Swaps in a minibinder against a Nitrospira Apea-like HEPN domain-containing protein

Target, Apea-like HEPN domain-containing protein from Nitrospira: MKLKAERVIASPDPRKQKVTPERSPGILAREWLQRGKLAQSPIDAFTDFWRAFNNLYSAHPGIREIERVRAFLMARVPSVAAATILSSHQEQVDYLLSQPVSDMRGNGRNTKTAVAAFRAGGSDQEKLCELFTIIYQVRCNLQHGQKSPTVDRDLRLCECSAPVVAEVVACSV

Starting binder: MSLSKEERKRELIEAARRFVEDPSPENREAVIEAARRYAESGDDEARKYFRLGRNLDADNLRKFLRLLLKELES

Predicted starting complex, target first:
Amino acid sequence: MKLKAERVIASPDPRKQKVTPERSPGILAREWLQRGKLAQSPIDAFTDFWRAFNNLYSAHPGIREIERVRAFLMARVPSVAAATILSSHQEQVDYLLSQPVSDMRGNGRNTKTAVAAFRAGGSDQEKLCELFTIIYQVRCNLQHGQKSPTVDRDLRLCECSAPVVAEVVACSV
Amino acid sequence: MSLSKEERKRELIEAARRFVEDPSPENREAVIEAARRYAESGDDEARKYFRLGRNLDADNLRKFLRLLLKELES
């Protein structure tokens, strides 16, 4: 019995001239997700999960990266899924909301507005977007700041952010 | 022939109601199987429901399915 579906869907030549096959954003997202699940630290797990997530949101509209993140969440995470992700990670959500995350670039910005917007209500998708504004600041701080060997707060922020990002990725791939 | 998308949705609703009422291991297995069959219809949201639900513990699955029932029955 031949695999007719593979012929219809598969590339025209299994021995294509390319040395490696092109990988779709979903395949790359799944690979980074699996690597993050094996990471030995919360920072490494969060970093890998965010890379997985980047492969999903990067094609969505927006001039700024956070705009593309929010566009993805609104378009691709159904309301019931957003509600479930928020409720099943309540401890992590509470921690991320408990104290504004300052921008390490020293520009005076922090996540206070996102915390207020999350608490003001709205749809669960909108709440998830505000939570991801906070998580995005955690990720930006990792990129701009040098890691401190003793910064317990940064470690805890990553511990709380990682499982939320992973679940958004996991339900999407 | 295979069940339609609407029939698979109805089967999921019925299995979800049973699990919410009685969260036994048997009812858990049934609702996850129904979610998988509904996901096979190709609906993107159905796939997300299945992927999310299979990862939840019983308490969170019960909460999730209460929300999902409200959505699907509306």
């Amino acid at each position: 019995m031949k695999l007719k579906a593979e012929r219809v869907i598969a590339s025209p030549d299994p021995r294509k001239q390319k040395v490696t096959p092109e990988r779709s954003p979903g395949i790359l997202a799944r690979e980074w997700l699996q690597r993050g699940k094996l990471a030995q630290s919360p920072i490494d797990a969060f970093t890998d999960f965010w890379r997985a997530f980047n492969n999903l949101y990067s094609a969505h509209p927006g001039i700024r990266e956070i705009e593309r993140v929010r566009a993805f969440l609104m378009a691709r995470v159904p309301s019931v899924a957003a509600a479930t992700i928020l409720s099943s990670h309540q401890e992590q959500v509470d921690y991320l909301l408990s104290q504004p995350v300052s921008d390490m670039r020293g520009n005076g910005r922090n996540t206070k507005t996102a915390v207020a917007a999350f608490r003001a209500g709205g749809s669960d998708q909108e709440k998830l977007c505000e939570l991801f504004t906070i998580i995005y600041q955690v990720r930006c701080n990792l990129q701009h700041g040098q890691k401190s060997p003793t910064v317990d707060r940064d470690l805890r922020l990553c511990e709380c952010s990682a499982p939320v990002v992973a679940e958004v990725v996991a339900c999407s791939v | 022939m295979s069940l339609s998308k609407e029939e698979r949705k109805r089967e999921l609703i019925e299995a979800a109601r049973r699990f919410v009422e009685d969260p036994s291991p048997e009812n858990r297995e049934a609702v996850i199987e129904a979610a998988r069959r509904y996901a096979e219809s190709g609906d993107d949201e159905a796939r997300k429901y299945f992927r999310l639900g299979r990862n939840l513990d019983a308490d969170n699955l019960r909460k999730f399915l209460r929300l999902l029932l409200k959505e699907l029955e509306s």

Every structure and binding outcome here was computed, and none was measured.

Design 1. Serine 2 to asparagine and glutamate 45 to aspartate. Binder Ser2, in a loop, had no steady target contact, while Glu45, in helix 3, lay against target Pro78. The predicted effect on affinity was strongly beneficial, and this became the parent sequence for subsequent swaps. Asn2 made no steady contact either, and the shorter Asp45 kept the charge and still met Pro78. The contacts did not explain the gain, and neither swap was tested alone.

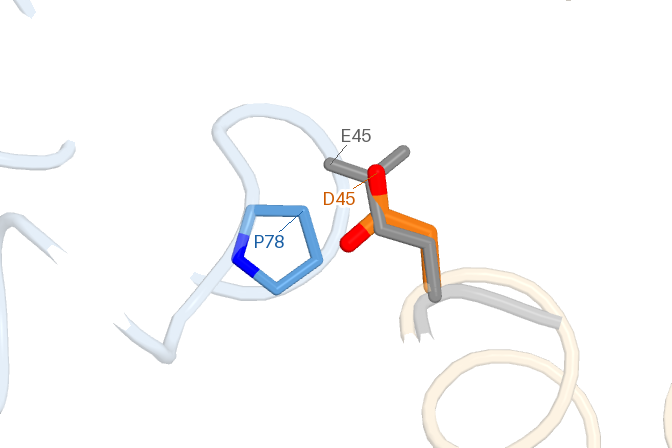
Glutamate 45 to aspartate beside target Pro78, with the old side chain gray, the new one orange and target residues blue. These views use one predicted model apiece and draw its polar contacts as dashes; only those that persist from model to model count as bonds in the text.

Design 2. Phenylalanine 64 to leucine. Binder Phe64, in helix 4, rested on target Val80 and Thr84. The predicted interface was worse than that of the parent sequence, which was kept. Leu64 reached only Thr84. Binder Leu68 also lost Val80, while Tyr49 and Leu67 picked it up, and Arg51 gained a hydrogen bond to the backbone of target Cys171. The smaller side chain probably left a gap that this rearrangement could not make good.

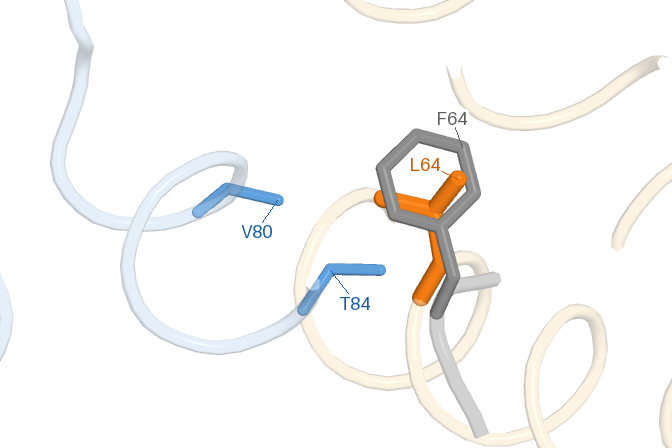
Phenylalanine 64 to leucine, with target Val80 and Thr84.

Design 3. Phenylalanine 64 to isoleucine, replacing the binder ring that spanned target Val80 and Thr84. The computed verdict was strongly detrimental, and the swap was dropped. The binder could not be placed with confidence. Isoleucine is nonpolar but branches close to the backbone, and probably imitated a broad ring even less well than leucine.

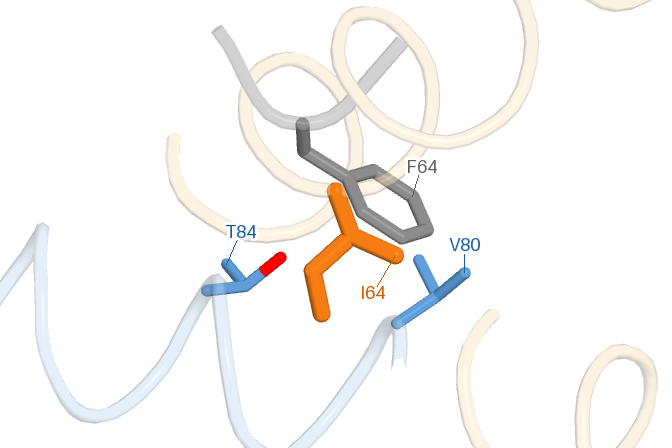
Phenylalanine 64 to isoleucine, with target Val80 and Thr84.

Design 4. Leucine 68 to glutamine. Binder Leu68, one turn further along helix 4, touched target Val80. Predicted affinity fell far below that of the parent sequence, which stayed. No reliable complex emerged. A polar amide was probably a poor partner for valine, which offers no side-chain hydrogen bonds in exchange for displaced water.

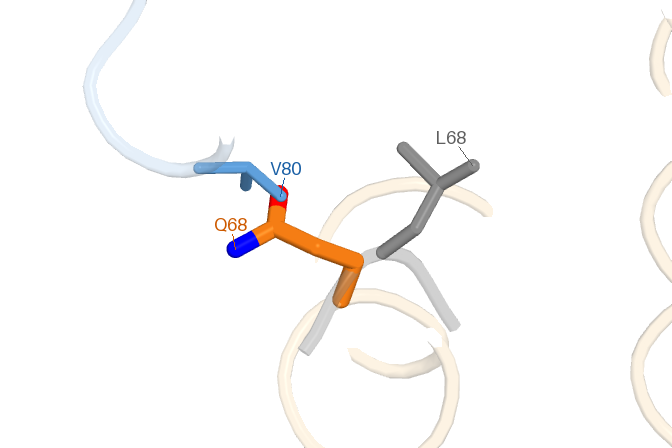
Leucine 68 to glutamine, laid onto the earlier design's pose, with target Val80.

Design 5. Phenylalanine 64 to leucine and glutamate 71 to valine. Both helix 4 residues touched target Val80, and Phe64 also met Thr84. The variant was modelled as a compromised binder and set aside. Val71 kept its contact, but Val80 again lost binder positions 64 and 68 and gained Tyr49 and Leu67. This resembled design 2, suggesting that a nonpolar residue at 71 could not make up for the missing ring.

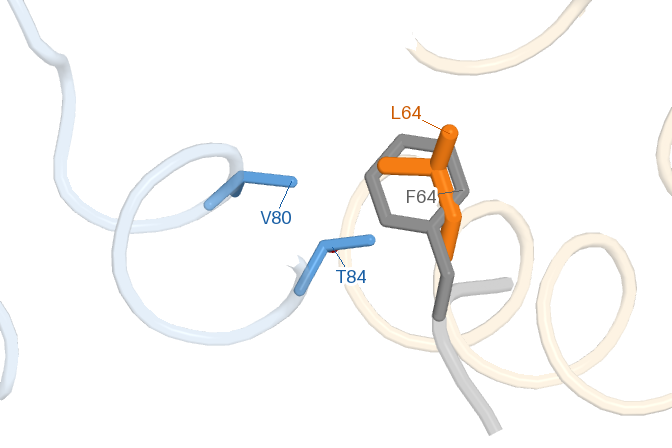
Phenylalanine 64 to leucine in the double swap, with target Val80 and Thr84.

Design 6. Glutamate 71 to lysine. Binder Glu71 leaned on target Val80. Here predicted binding held about steady, and the parent sequence was retained. Lys71 touched the same valine despite the reversed charge, so the contact probably relied on the hydrocarbon stem that both side chains share.

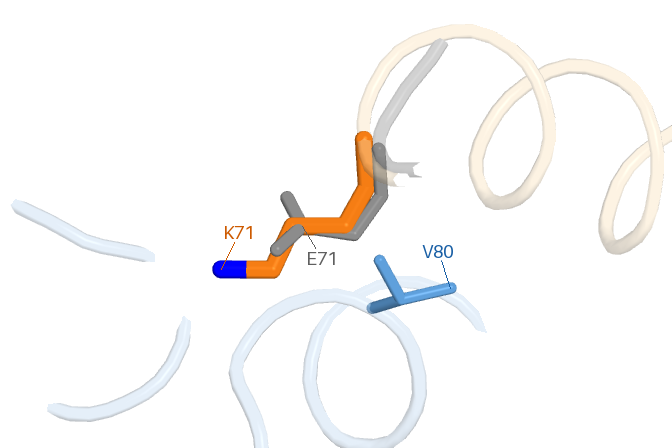
Glutamate 71 to lysine, with target Val80.

Design 7. Arginine 51 to histidine. Binder Arg51, in helix 3, lay along target Cys171 and Val173 and hydrogen-bonded to the Val173 backbone. The expected effect on affinity was severely detrimental, so arginine stayed. His51 kept only the Cys171 contact, apparently lacking the reach to bond with the end of the target chain.

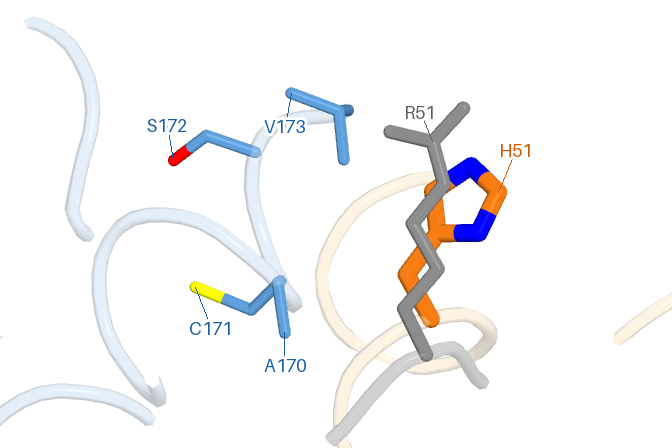
Arginine 51 to histidine, with target Ala170, Cys171, Ser172 and Val173.

Design 8. Phenylalanine 64 to histidine, exchanging the binder ring over target Val80 and Thr84 for another ring. The modelled interface was far worse than that of the parent sequence, and the swap was discarded. The binder's position was uncertain. Together with leucine and isoleucine, the smaller, polar histidine suggested that this site needed both breadth and nonpolar character.

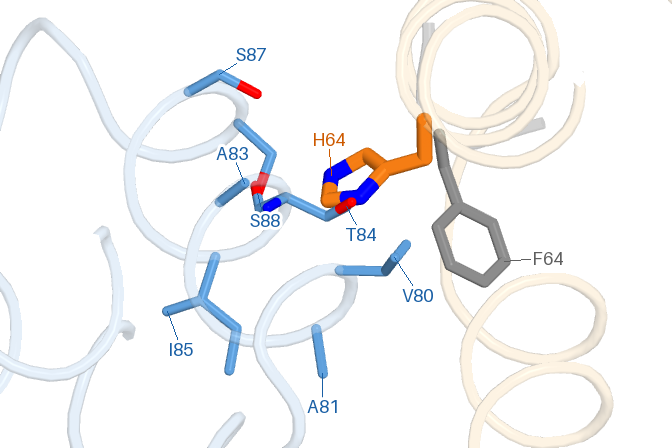
Phenylalanine 64 to histidine, laid onto the earlier design's pose, with target Val80, Thr84 and neighboring residues.

Design 9. Aspartate 45 to alanine and arginine 51 to aspartate. Binder Asp45 touched target Pro78, while Arg51 met Cys171 and Val173 and bonded to the latter's backbone. The predicted verdict was heavily detrimental, and neither swap was kept. No dependable binding arrangement appeared. A short, acidic residue could hardly replace arginine as a hydrogen-bond donor, though the alanine may also have contributed.

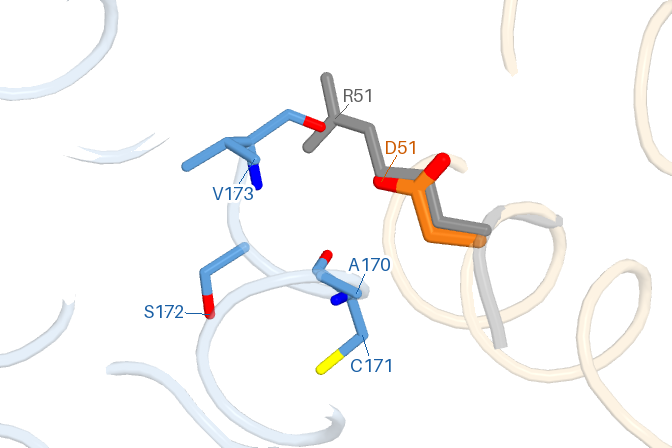
Arginine 51 to aspartate, laid onto the earlier design's pose, with target Ala170, Cys171, Ser172 and Val173.

Design 10. Tyrosine 49 to tryptophan and leucine 68 to tyrosine. Binder Tyr49, in helix 3, sat against target Pro78, and Leu68 against Val80. Computed affinity dropped sharply relative to the parent sequence, which was kept. The prediction gave no trustworthy complex. Both replacements were bulkier and may have crowded the interface, but their effects could not be separated.

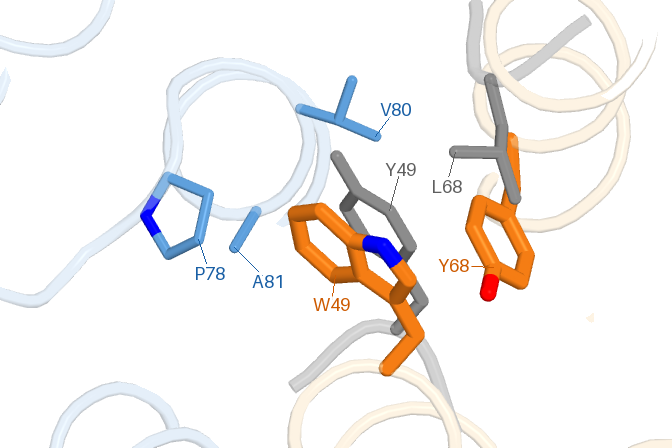
Tyrosine 49 to tryptophan and leucine 68 to tyrosine, with target Pro78, Val80 and Ala81.

Design 11. Aspartate 45 to valine. Binder Asp45 rested against target Pro78. The variant was predicted to be a weaker binder and was not carried forward. Val45 still touched Pro78, so the contacts left the loss unexplained. Removing negative charge near target Arg76 was one possible cause.

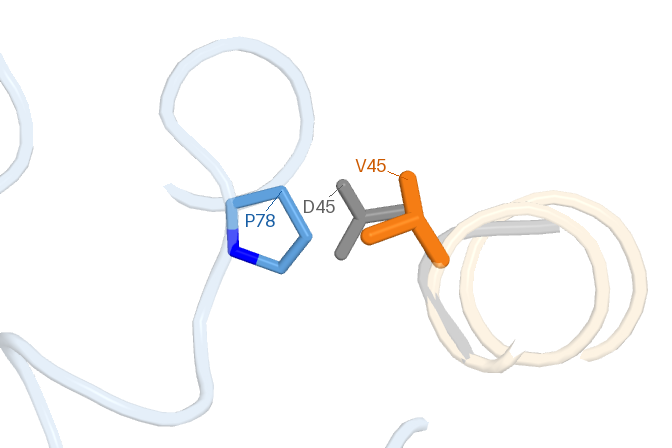
Aspartate 45 to valine, with target Pro78.

Design 12. Lysine 48 to valine. Binder Lys48, in helix 3, touched target Arg76, Pro78 and Ser172 and hydrogen-bonded to the Arg76 backbone, with the two positive charges close together. Here the swap raised predicted binding, and the variant became the parent sequence. Val48 nestled against Pro78 and Cys171, and binder Arg51 gained packing against Ser172. Relief of charge repulsion and a compact nonpolar fit probably outweighed the lost hydrogen bond.

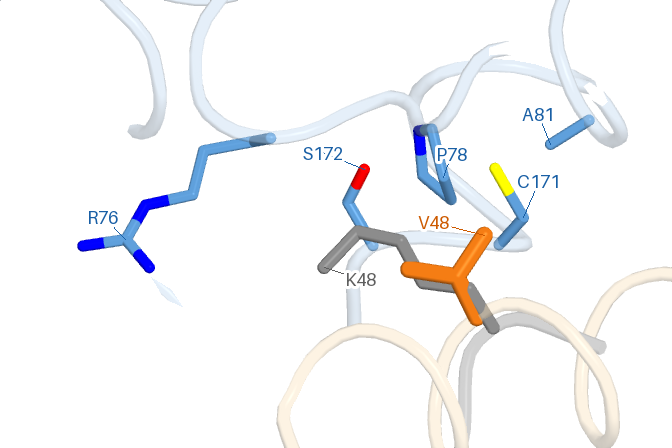
Lysine 48 to valine, with target Arg76, Pro78, Ala81, Cys171 and Ser172.

Design 13. Tyrosine 49 to methionine and leucine 52 to tryptophan. Binder Tyr49 met target Pro78, while Leu52, also in helix 3, touched Ala81, Thr84 and Glu167. The predicted effect on affinity was strongly detrimental, and both swaps were dropped. The binder found no convincing placement. Tryptophan may have overfilled leucine's space, or methionine may have lacked the ring's fit against proline.

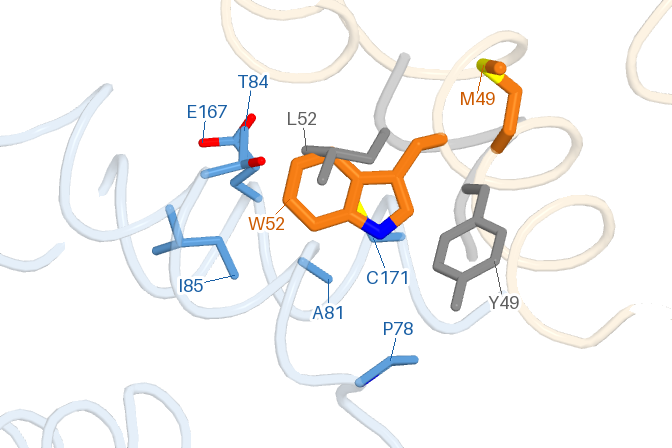
Leucine 52 to tryptophan and tyrosine 49 to methionine, with target Pro78, Ala81, Thr84, Ile85, Glu167 and Cys171.

Design 14. Leucine 52 to phenylalanine and asparagine 60 to threonine. Binder Leu52 contacted target Ala81, Thr84 and Glu167, and Asn60, in helix 4, contacted Ser88. The computed interface was worse, so the parent sequence stood. Phe52 additionally reached target Ile85 and Cys171, while Thr60 only grazed Thr84 and Ser88. Binder Asp44 lost its salt bridge to target Arg76. Binder Arg51 came near that like charge and lost its hydrogen bonds to the Ser172 and Val173 backbones, although Arg54 gained one to Val173. The added packing apparently did not repay these losses, which could not be assigned to either swap alone.

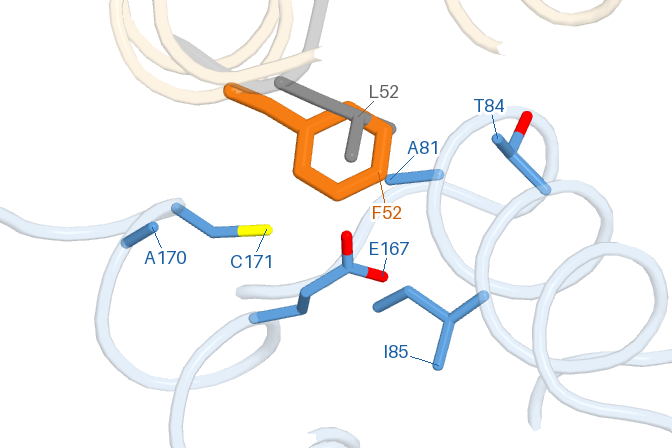
Leucine 52 to phenylalanine, with target Ala81, Thr84, Ile85, Glu167, Ala170 and Cys171.

Design 15. Arginine 51 to tyrosine. Binder Arg51 lay along target Cys171, Ser172 and Val173, hydrogen-bonding to the backbone of the last two. The modelled verdict was strongly detrimental, and the swap was rejected. Tyr51 instead bonded to target Glu167 and touched Glu167, Ala170 and Cys171, while binder Leu52 lost Thr84 and Glu167. As with histidine, giving up the hold on the target's chain end was the likely cost.

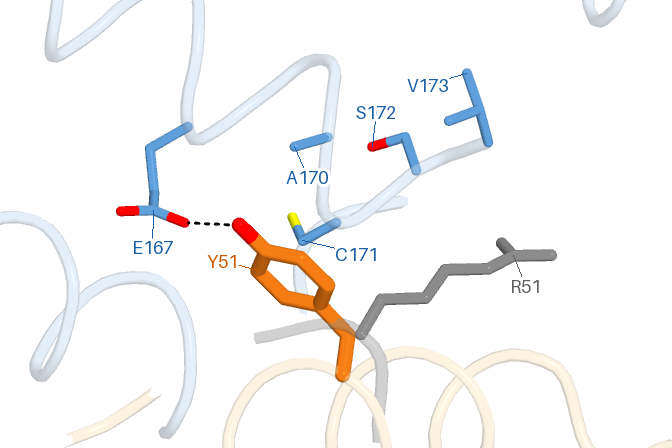
Arginine 51 to tyrosine, with target Glu167, Ala170, Cys171, Ser172 and Val173.

The best overall was design 12, predicted to bind far better than the start through a confidently modelled interface. It carried serine 2 to asparagine, glutamate 45 to aspartate and lysine 48 to valine.

Final binder: MNLSKEERKRELIEAARRFVEDPSPENREAVIEAARRYAESGDDDARVYFRLGRNLDADNLRKFLRLLLKELES

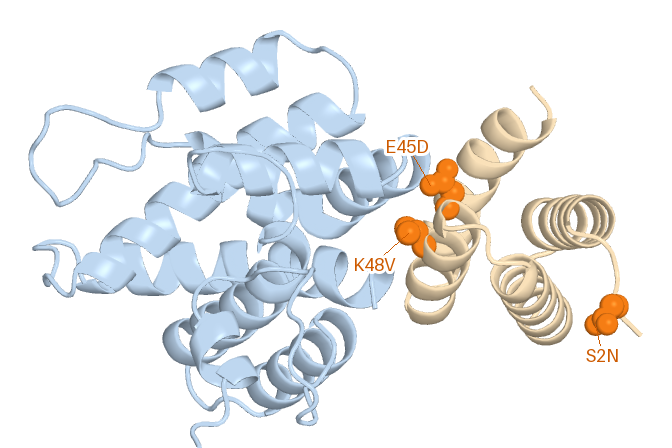
The final complex, with the target pale blue, the binder pale orange and side chains that differ from the start as orange spheres.

For this target, the predictions favored nonpolar packing from binder helices 3 and 4, supported by a few polar contacts. They preferred phenylalanine at 64 over target Val80 and Thr84, leucine at 68 beside Val80, and a long arginine at 51 bonding to the Ser172 and Val173 backbones. Near target Pro78, valine beat lysine at 48 and aspartate beat valine at 45, while position 71 tolerated either charge. Tyr49, Leu52 and Asn60 were changed only in paired swaps, so the case for keeping them was less certain. The salt bridge from binder Asp44 to target Arg76 and the contact of binder Leu56 with target Thr84 remained, but were never tested directly. The predictions argued against positive charge beside target Arg76, smaller or polar residues at 64, a polar amide at 68, replacing Arg51 and, more tentatively, added bulk at 49, 52 or 68.